The starting design is an antibody Fv directed at a CoA-binding domain-containing protein from Lentisphaera.

Target sequence: MKTTLIIGATPRPSSYANKAMLELEEHGHKTLLYNPLGRAIDDRKIHTEIAQISEPVDTITLYVRPARLQPIVEELIALKPKRIIFNPGTEDADIMQSFKDSEIEALEACTLVMLRTGQY

Starting design: VH: EVQLQQSGAELVRAGSSVKMSCKASGYTFTDYIINWVKQRPGQGLEWIGYIVPKTGYTKYNEKFKGKTTLTVDKSSSTAYMQLRSLTSEDSAVYFCAREREDDNDADLAYWGQGTTLTVSS VL: DIQMTQTTSSLSASLGDRVTISCRASQDVQDLVNWYQQKPDGTVKLLIYYASELLSGVPSRFSGSGSGTDYSLTISNLEQEDIATYFCQQSFSSSSTFGGGTKLEIK

A model of the two together, with the target as the first chain:
Amino acid sequence: MKTTLIIGATPRPSSYANKAMLELEEHGHKTLLYNPLGRAIDDRKIHTEIAQISEPVDTITLYVRPARLQPIVEELIALKPKRIIFNPGTEDADIMQSFKDSEIEALEACTLVMLRTGQY
Amino acid sequence: EVQLQQSGAELVRAGSSVKMSCKASGYTFTDYIINWVKQRPGQGLEWIGYIVPKTGYTKYNEKFKGKTTLTVDKSSSTAYMQLRSLTSEDSAVYFCAREREDDNDADLAYWGQGTTLTVSS
Amino acid sequence: DIQMTQTTSSLSASLGDRVTISCRASQDVQDLVNWYQQKPDGTVKLLIYYASELLSGVPSRFSGSGSGTDYSLTISNLEQEDIATYFCQQSFSSSSTFGGGTKLEIK
Repeated sequence: MKTTLIIGATPRPSSYANKAMLELEEHGHKTLLYNPLGRAIDDRKIHTEIAQISEPVDTITLYVRPARLQPIVEELIALKPKRIIFNPGTEDADIMQSFKDSEIEALEACTLVMLRTGQY
Repeated sequence: EVQLQQSGAELVRAGSSVKMSCKASGYTFTDYIINWVKQRPGQGLEWIGYIVPKTGYTKYNEKFKGKTTLTVDKSSSTAYMQLRSLTSEDSAVYFCAREREDDNDADLAYWGQGTTLTVSS
Repeated sequence: DIQMTQTTSSLSASLGDRVTISCRASQDVQDLVNWYQQKPDGTVKLLIYYASELLSGVPSRFSGSGSGTDYSLTISNLEQEDIATYFCQQSFSSSSTFGGGTKLEIK
């Protein structure tokens, strides 16, 4: 079980962030949800600020563009996750390097593929 | 009301540089991303890049790297675009545009009126 | 780069018609497709975001649909003010791209 923080959580069923949330839970992982817009997703708790997260985070999975990620990079680093996953559309070499420089594993991968293939 | 007021038309010589402005009002400038878009006469829209005003972080279309520099002045709520080494290919209307929300969709809900640049030889 | 293709560059229709403008992405863009209207005076307005979400204040005769690589904008009950060029845009990649545009005229 890997407690996973989803950056860009959304109630939109067609989004890959929403699909990842559901499949992570189906595979027995605890999900923590972040989106500054705070749109409701059923009864789930949505964090609108990174500082609201007090639980240890094993994995961060990204579903936001670099433009939305860049302002929160230092807060994410401060959570001291073991790894951060850059899903398709979220990659940025300089941002990834910032996580690597802080001894956080940064990988380009699809979280859904990792779950479905047993590689999560 | 959100408004983006762009600087006036420019007529400049080939080989020189130009810096145009986009003054924002009606919202908290540092909370929203500003994009720039080029449109040559009779042509479609071409994305140039964006800037995150809070941090100055930029992303450029590869086609415009080396040609373009995006900056902001937070104190005046103004975004700037500089184009260097101008050629006739740079003659166009340039728009600044603000993204609609602080979410993951880069939809451009608010547009400036455009700045016309004419590059003369 | 992800290419956005609008194969119809120009379209004529009558007042009251239903018009559909197509846009094809070179890869799956996960519904991150936006539609813009550019009036003859050059002003640009967002109409539809996230493939099908109508922006507040845009007339309900505009709608968007599609998924994967195939997206469309539909205008029902065409009005004179709808004379414009319509652009799709993908915002899935950090390098956003626009379609080539479809010019709509009322005959």

Nothing here is measured in a lab: every structure and every effect is a computed prediction. Residues are numbered sequentially along each chain, not by an antibody scheme.

The Fv sits on an arginine-rich face. Heavy-chain I33, Y50 and V52 surround A67 on a target helix, while heavy-chain T55 and Y57 meet target Q70. The acidic CDR-H3 loop forms salt bridges with target R39, R65 and R68. The light chain covers target R12, S14 and Y16, and its CDR-L3 reaches target P66 and P88.

## Heavy-chain T55A

Heavy-chain T55A is expected to reduce affinity sharply. In CDR-H2, the threonine lies against target Q70 and hydrogen-bonds to it. Alanine lacks both its hydroxyl and its branching methyl, and either loss may matter, but the variant cannot be placed reliably on the target.

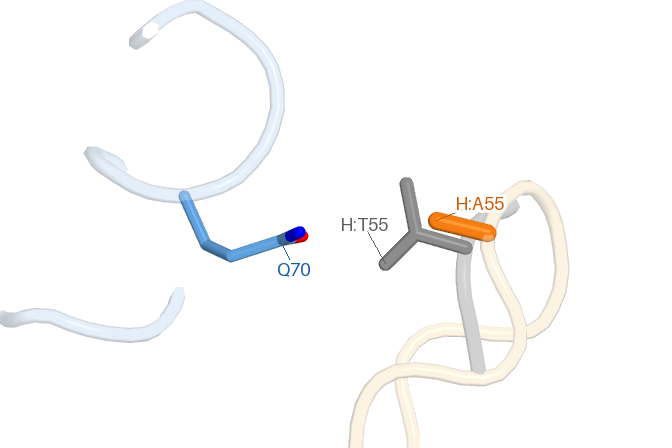
Heavy-chain T55A, overlaid on the earlier pose beside target Q70, with the old side chain gray, the new one orange and the target blue. These views use one predicted model apiece and draw its polar contacts as dashes; the text follows the consensus of the predictions, so the two can differ.

## Heavy-chain D102E+N104Y

In CDR-H3, heavy-chain D102E+N104Y is predicted to be neutral and is not kept. E102 gives up the salt bridge to target R68. Y104 trades hydrogen bonds with the backbone of target Y63 and R65 for one to T10, and rests on G8 and V64, which may compensate. Heavy-chain T55 also loses its hydrogen bond to target Q70, suggesting that this bond alone does not explain T55A.

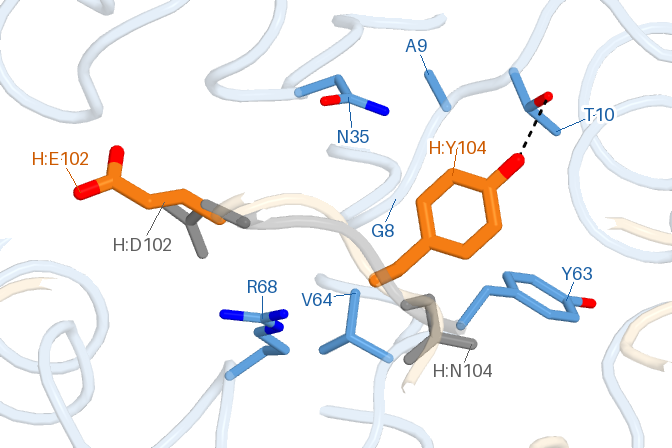
Heavy-chain D102E+N104Y among target G8, T10, Y63, V64 and R68.

## Heavy-chain Y57K+D102G

The predicted effect of heavy-chain Y57K+D102G is strongly negative. It removes a tyrosine that contacts target Q70 and hydrogen-bonds to D92, along with an aspartate paired with target R68. No dependable pose emerges, so neither mutation can be singled out, though a more positive binder plausibly suits this surface poorly.

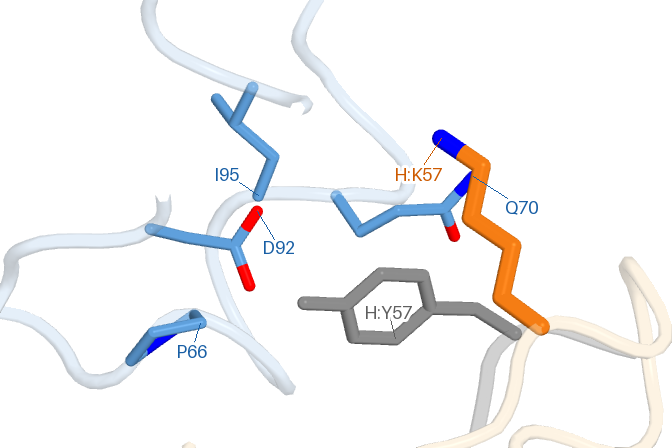
Heavy-chain Y57K, overlaid on the earlier pose near target P66, Q70, D92 and I95.

## Heavy-chain I33K+T55S, light-chain F92I

Combining heavy-chain I33K+T55S with light-chain F92I is predicted to destabilize the complex severely. The original side chains pack against target A67 and R68, Q70, and P88, respectively. A lysine beside target R68 could be repelled, but the variant's placement is too uncertain to assign a cause.

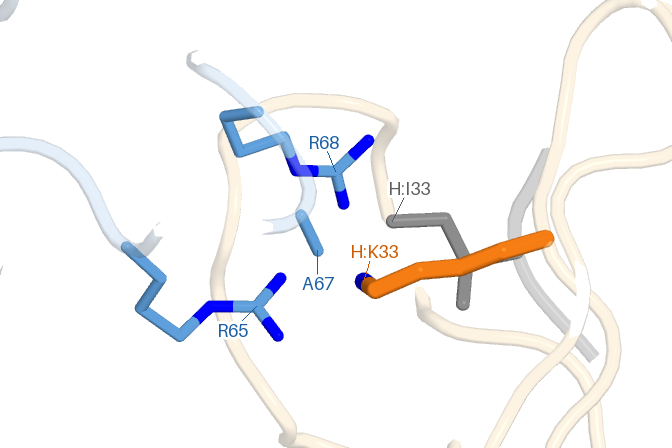
Heavy-chain I33K, overlaid on the earlier pose near target R65, A67 and R68.

## Heavy-chain Y50F

The heavy-chain Y50F variant is expected to be a much weaker binder. Phenylalanine keeps the ring against target A67 but cannot hydrogen-bond to its backbone. Since only the hydroxyl is removed, that group appears important in this design.

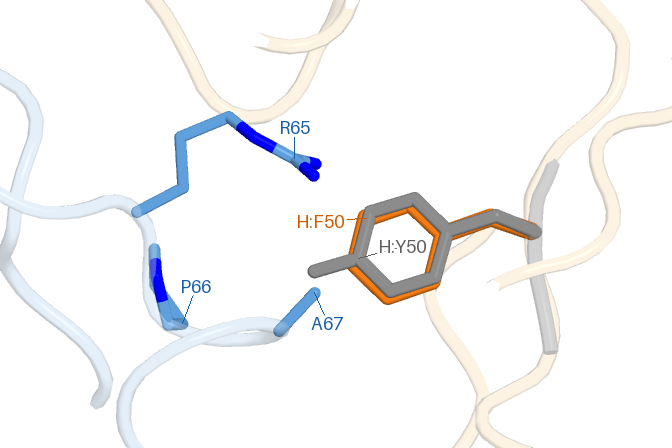
Heavy-chain Y50F beside target R65, P66 and A67.

## Light-chain D31Y+Y50N

Light-chain D31Y+Y50N is predicted to be highly deleterious. The hydrogen bond from D31 to target S14 and the packing of Y50 against target R12 both disappear, and neither replacement finds a lasting partner. The pose shifts and heavy-chain T55 stops packing against target Q70, so these light-chain contacts may help orient the whole Fv.

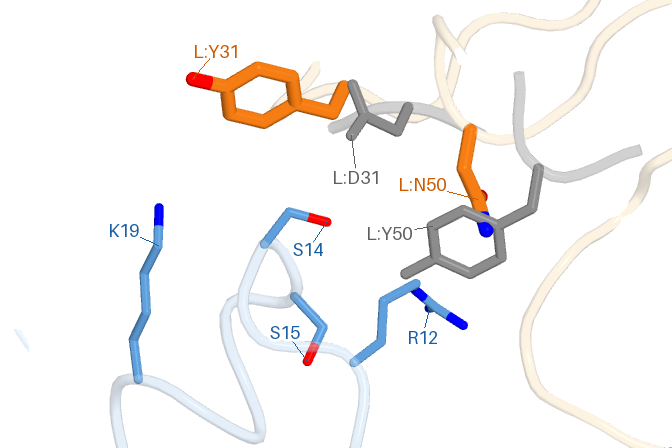
Light-chain D31Y+Y50N with target R12, S14, S15 and K19.

## Heavy-chain Y57W

Heavy-chain Y57W is expected to enhance affinity, and the variant becomes the best design so far. Tyrosine touches target Q70 and hydrogen-bonds to D92, whereas tryptophan spreads across target P66, A67, Q70, D92 and I95. Covering this partly nonpolar patch with a larger ring probably outweighs the lost bond. Heavy-chain E101 also gains a salt bridge to target R39.

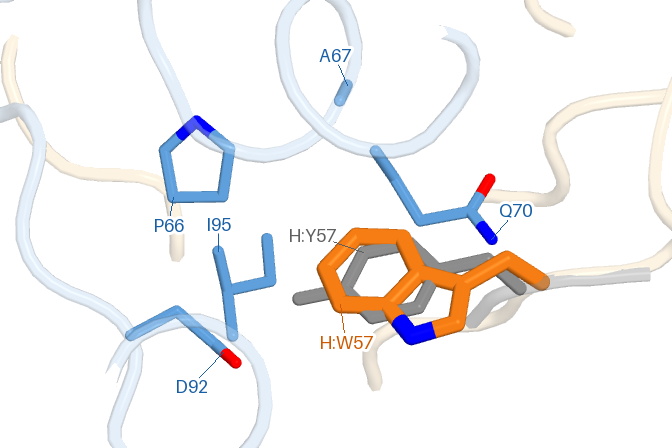
Heavy-chain Y57W with target P66, A67, Q70, D92 and I95.

## Heavy-chain Y50M, light-chain Y50D

Adding heavy-chain Y50M and light-chain Y50D has a large negative predicted effect. Methionine, like phenylalanine earlier, touches target A67 without the backbone hydrogen bond. The aspartate replaces ring packing against target R12 with a salt bridge, which does not rescue the pair. Heavy-chain W57 also loses contact with target D92 and I95.

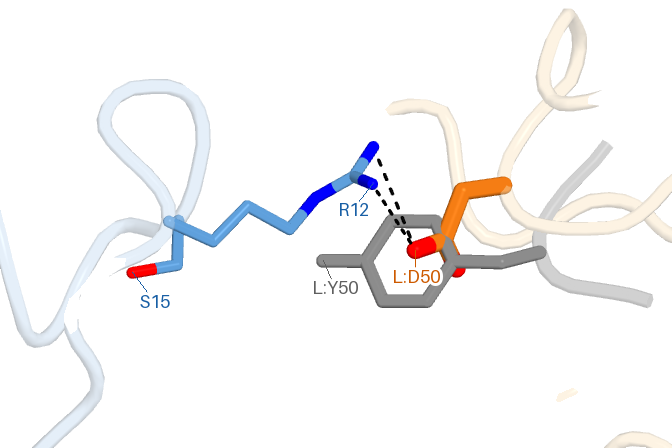
Light-chain Y50D near target R12 and S15.

## Heavy-chain D103E+N104D, light-chain S96V

Heavy-chain D103E+N104D with light-chain S96V is expected to reduce affinity greatly. E103 keeps the salt bridge to target R39 but loses its contacts with L37 and R68. D104 leaves target Y63, V64 and R65 and merely brushes R39, while V96 only grazes target R65. Heavy-chain I33 and E101 lose contacts with target R68 too, suggesting a generally looser fit around CDR-H3.

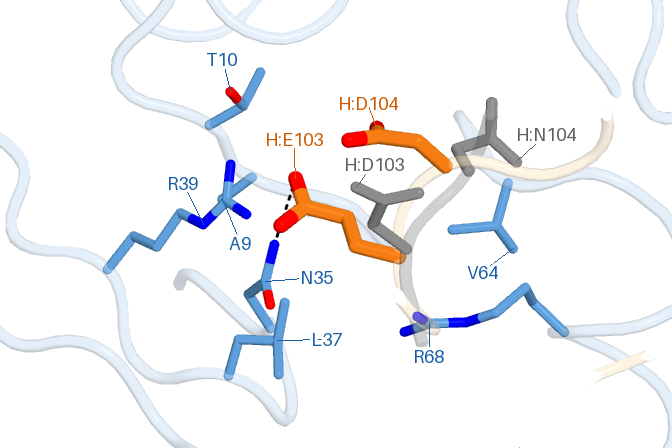
Heavy-chain D103E+N104D among target L37, R39, V64 and R68.

## Heavy-chain E101K+D102E

Heavy-chain E101K+D102E is expected to leave affinity about the same and is not carried forward. These positions lose their salt bridges to target R39 and R68, although K101 keeps the backbone hydrogen bond to R68. A new salt bridge between heavy-chain D103 and target R12 may offset the losses.

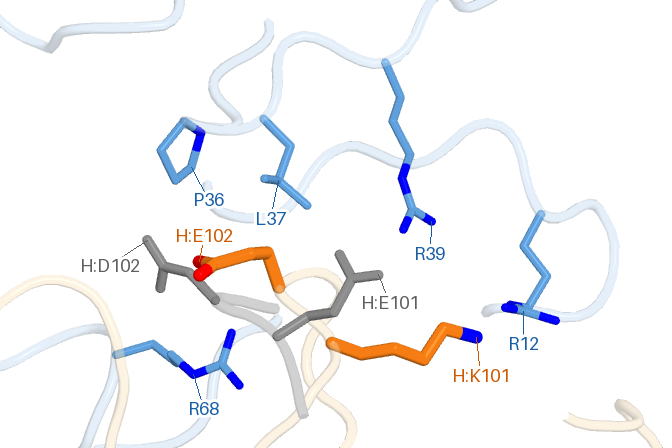
Heavy-chain E101K+D102E with target R12, L37, R39 and R68.

## Heavy-chain I33V+N104D

With heavy-chain I33V+N104D, the design is expected to be a weaker binder. The shorter valine scarcely reaches target A67 and R68. D104 gains a salt bridge to target R65, but heavy-chain E99 loses its own, so one ion pair simply replaces another. That exchange, the thinner packing, or both could be responsible.

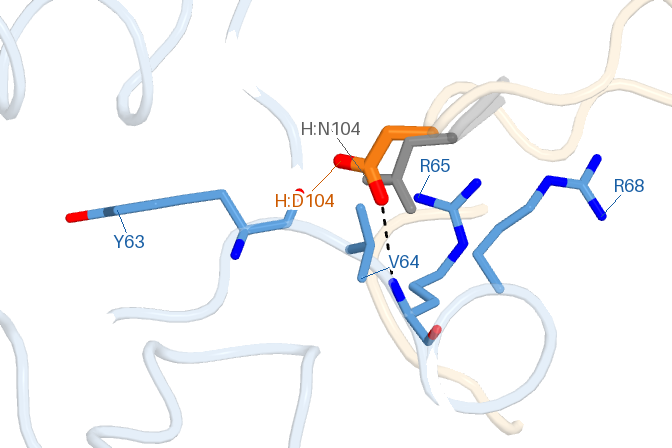
Heavy-chain N104D beside target Y63, V64, R65 and R68.

## Heavy-chain E99A+D103V

Heavy-chain E99A+D103V is predicted to destabilize the complex greatly. It removes the salt bridges from E99 to target R65 and R68, and from D103 to target R39. The variant has no reliable pose, but stripping acidic partners from these arginines is a plausible cause.

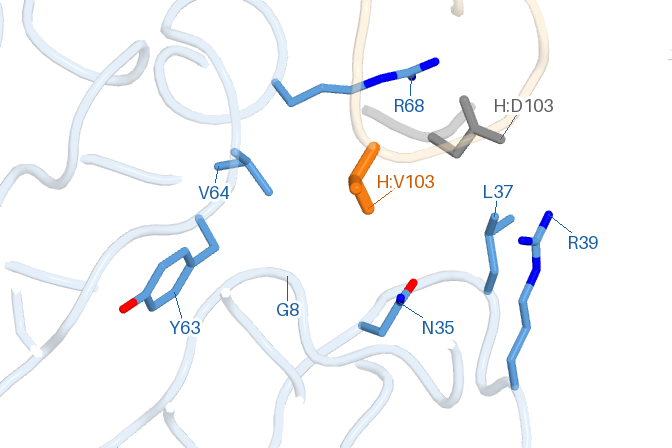
Heavy-chain D103V with target L37, R39, V64 and R68.

## Heavy-chain R100Y

The predicted effect of heavy-chain R100Y is neutral, so the best design so far keeps its arginine. Neither side chain makes steady contact with the target here. Heavy-chain N104 loses a backbone hydrogen bond to target R65 at no apparent cost.

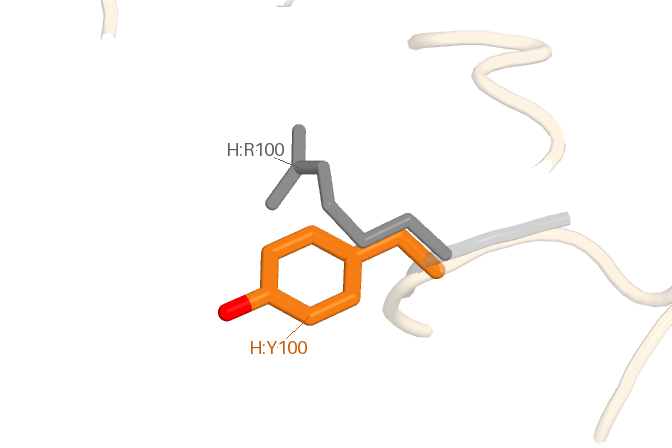
Heavy-chain R100Y, with no target residue near enough to be drawn.

## Light-chain E53D+S91G

Light-chain E53D+S91G is predicted to be beneficial and joins heavy-chain Y57W in the best design so far. Light-chain E53 pairs with target R12 in the starting design but no longer holds it after Y57W, and the shorter aspartate restores that salt bridge. G91 only skims target R65, where serine has no steady contact. The restored bridge may explain the gain, though neither mutation is tested alone. Meanwhile, heavy-chain D103 loses its bridge to target R39.

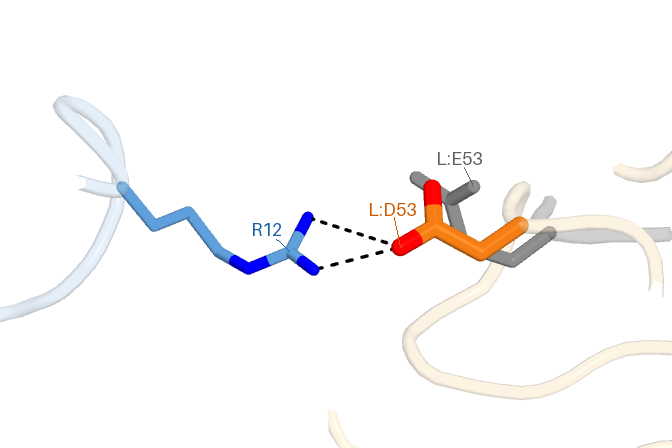
Light-chain E53D beside target R12.

## Heavy-chain Y32H+R100Y+D103E

Heavy-chain Y32H+R100Y+D103E is predicted to stabilize the complex, and all three mutations are kept. Position 103 exchanges a backbone hydrogen bond to target R68 for a salt bridge to R12. In this background R100 lies near the like-charged target R39, so tyrosine may relieve repulsion. Position 32 has no steady contact before or after. D103E also appears in an earlier deleterious combination, and R100Y alone is neutral on an earlier background, so context probably matters.

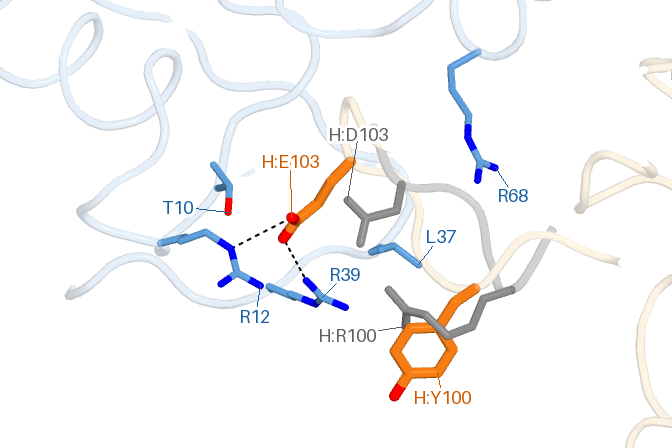
Heavy-chain R100Y+D103E with target T10, R12, L37, R39 and R68.

## Heavy-chain A106I

Heavy-chain A106I is expected to give a far weaker binder. Isoleucine packs against target R65, which alanine hardly reaches, and heavy-chain D105 gains a salt bridge to the same arginine. However, heavy-chain E99 loses its bridge to R65, and heavy-chain W57 comes off target A67. The extra bulk seems to displace interactions worth more than those it adds.

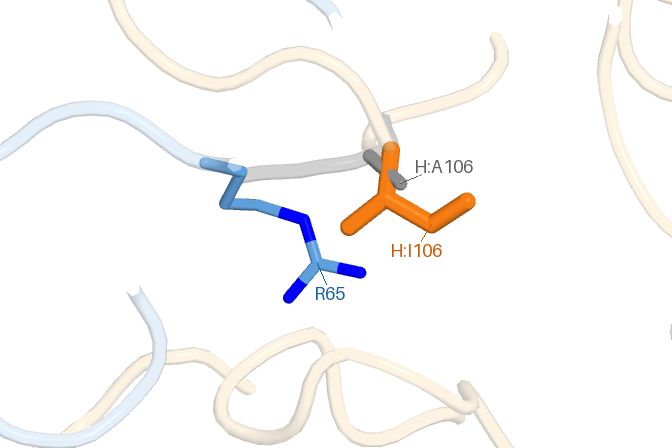
Heavy-chain A106I beside target R65.

## The final design and what the target favors

The best design overall carries heavy-chain Y32H+Y57W+R100Y+D103E and light-chain E53D+S91G. Its interface is modelled with confidence, and it is expected to be a much stronger binder than the starting design.

Final design: VH: EVQLQQSGAELVRAGSSVKMSCKASGYTFTDHIINWVKQRPGQGLEWIGYIVPKTGWTKYNEKFKGKTTLTVDKSSSTAYMQLRSLTSEDSAVYFCAREYEDENDADLAYWGQGTTLTVSS VL: DIQMTQTTSSLSASLGDRVTISCRASQDVQDLVNWYQQKPDGTVKLLIYYASDLLSGVPSRFSGSGSGTDYSLTISNLEQEDIATYFCQQGFSSSSTFGGGTKLEIK

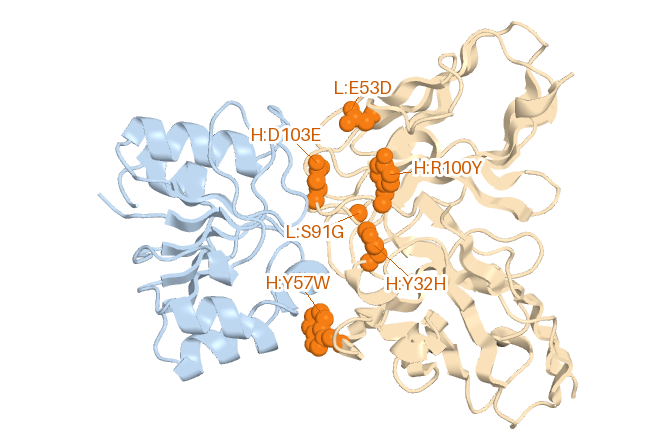
The whole final complex, with the target pale blue, the binder pale orange and side chains that differ from the start as orange spheres.

The predictions favor close packing around target P66, A67 and Q70. Tryptophan at heavy-chain 57 is the only gain traced to a single mutation, and it works alongside heavy-chain I33, Y50, V52 and T55. Single mutations argue for keeping both T55 and Y50, although the final model no longer shows that tyrosine's hydrogen bond.

They also favor acids placed at particular arginines. Heavy-chain E99 pairs with target R65 and R68, and every variant that loses its R65 bridge is predicted to bind more weakly, even when another acid takes over. Target R12 is held by light-chain D53 and heavy-chain E103, with the light-chain Y50 ring against it. Elsewhere, heavy-chain K59 pairs with target D92, and light-chain F92 covers target P88 and G89.

Heavy-chain positions 100 to 102 tolerate some change. The predictions argue against bulk at heavy-chain 106 and, less firmly because they occur only in combinations, against lysine at heavy-chain 33 or 57, aspartate at heavy-chain 104, and loss of the light-chain Y50 ring.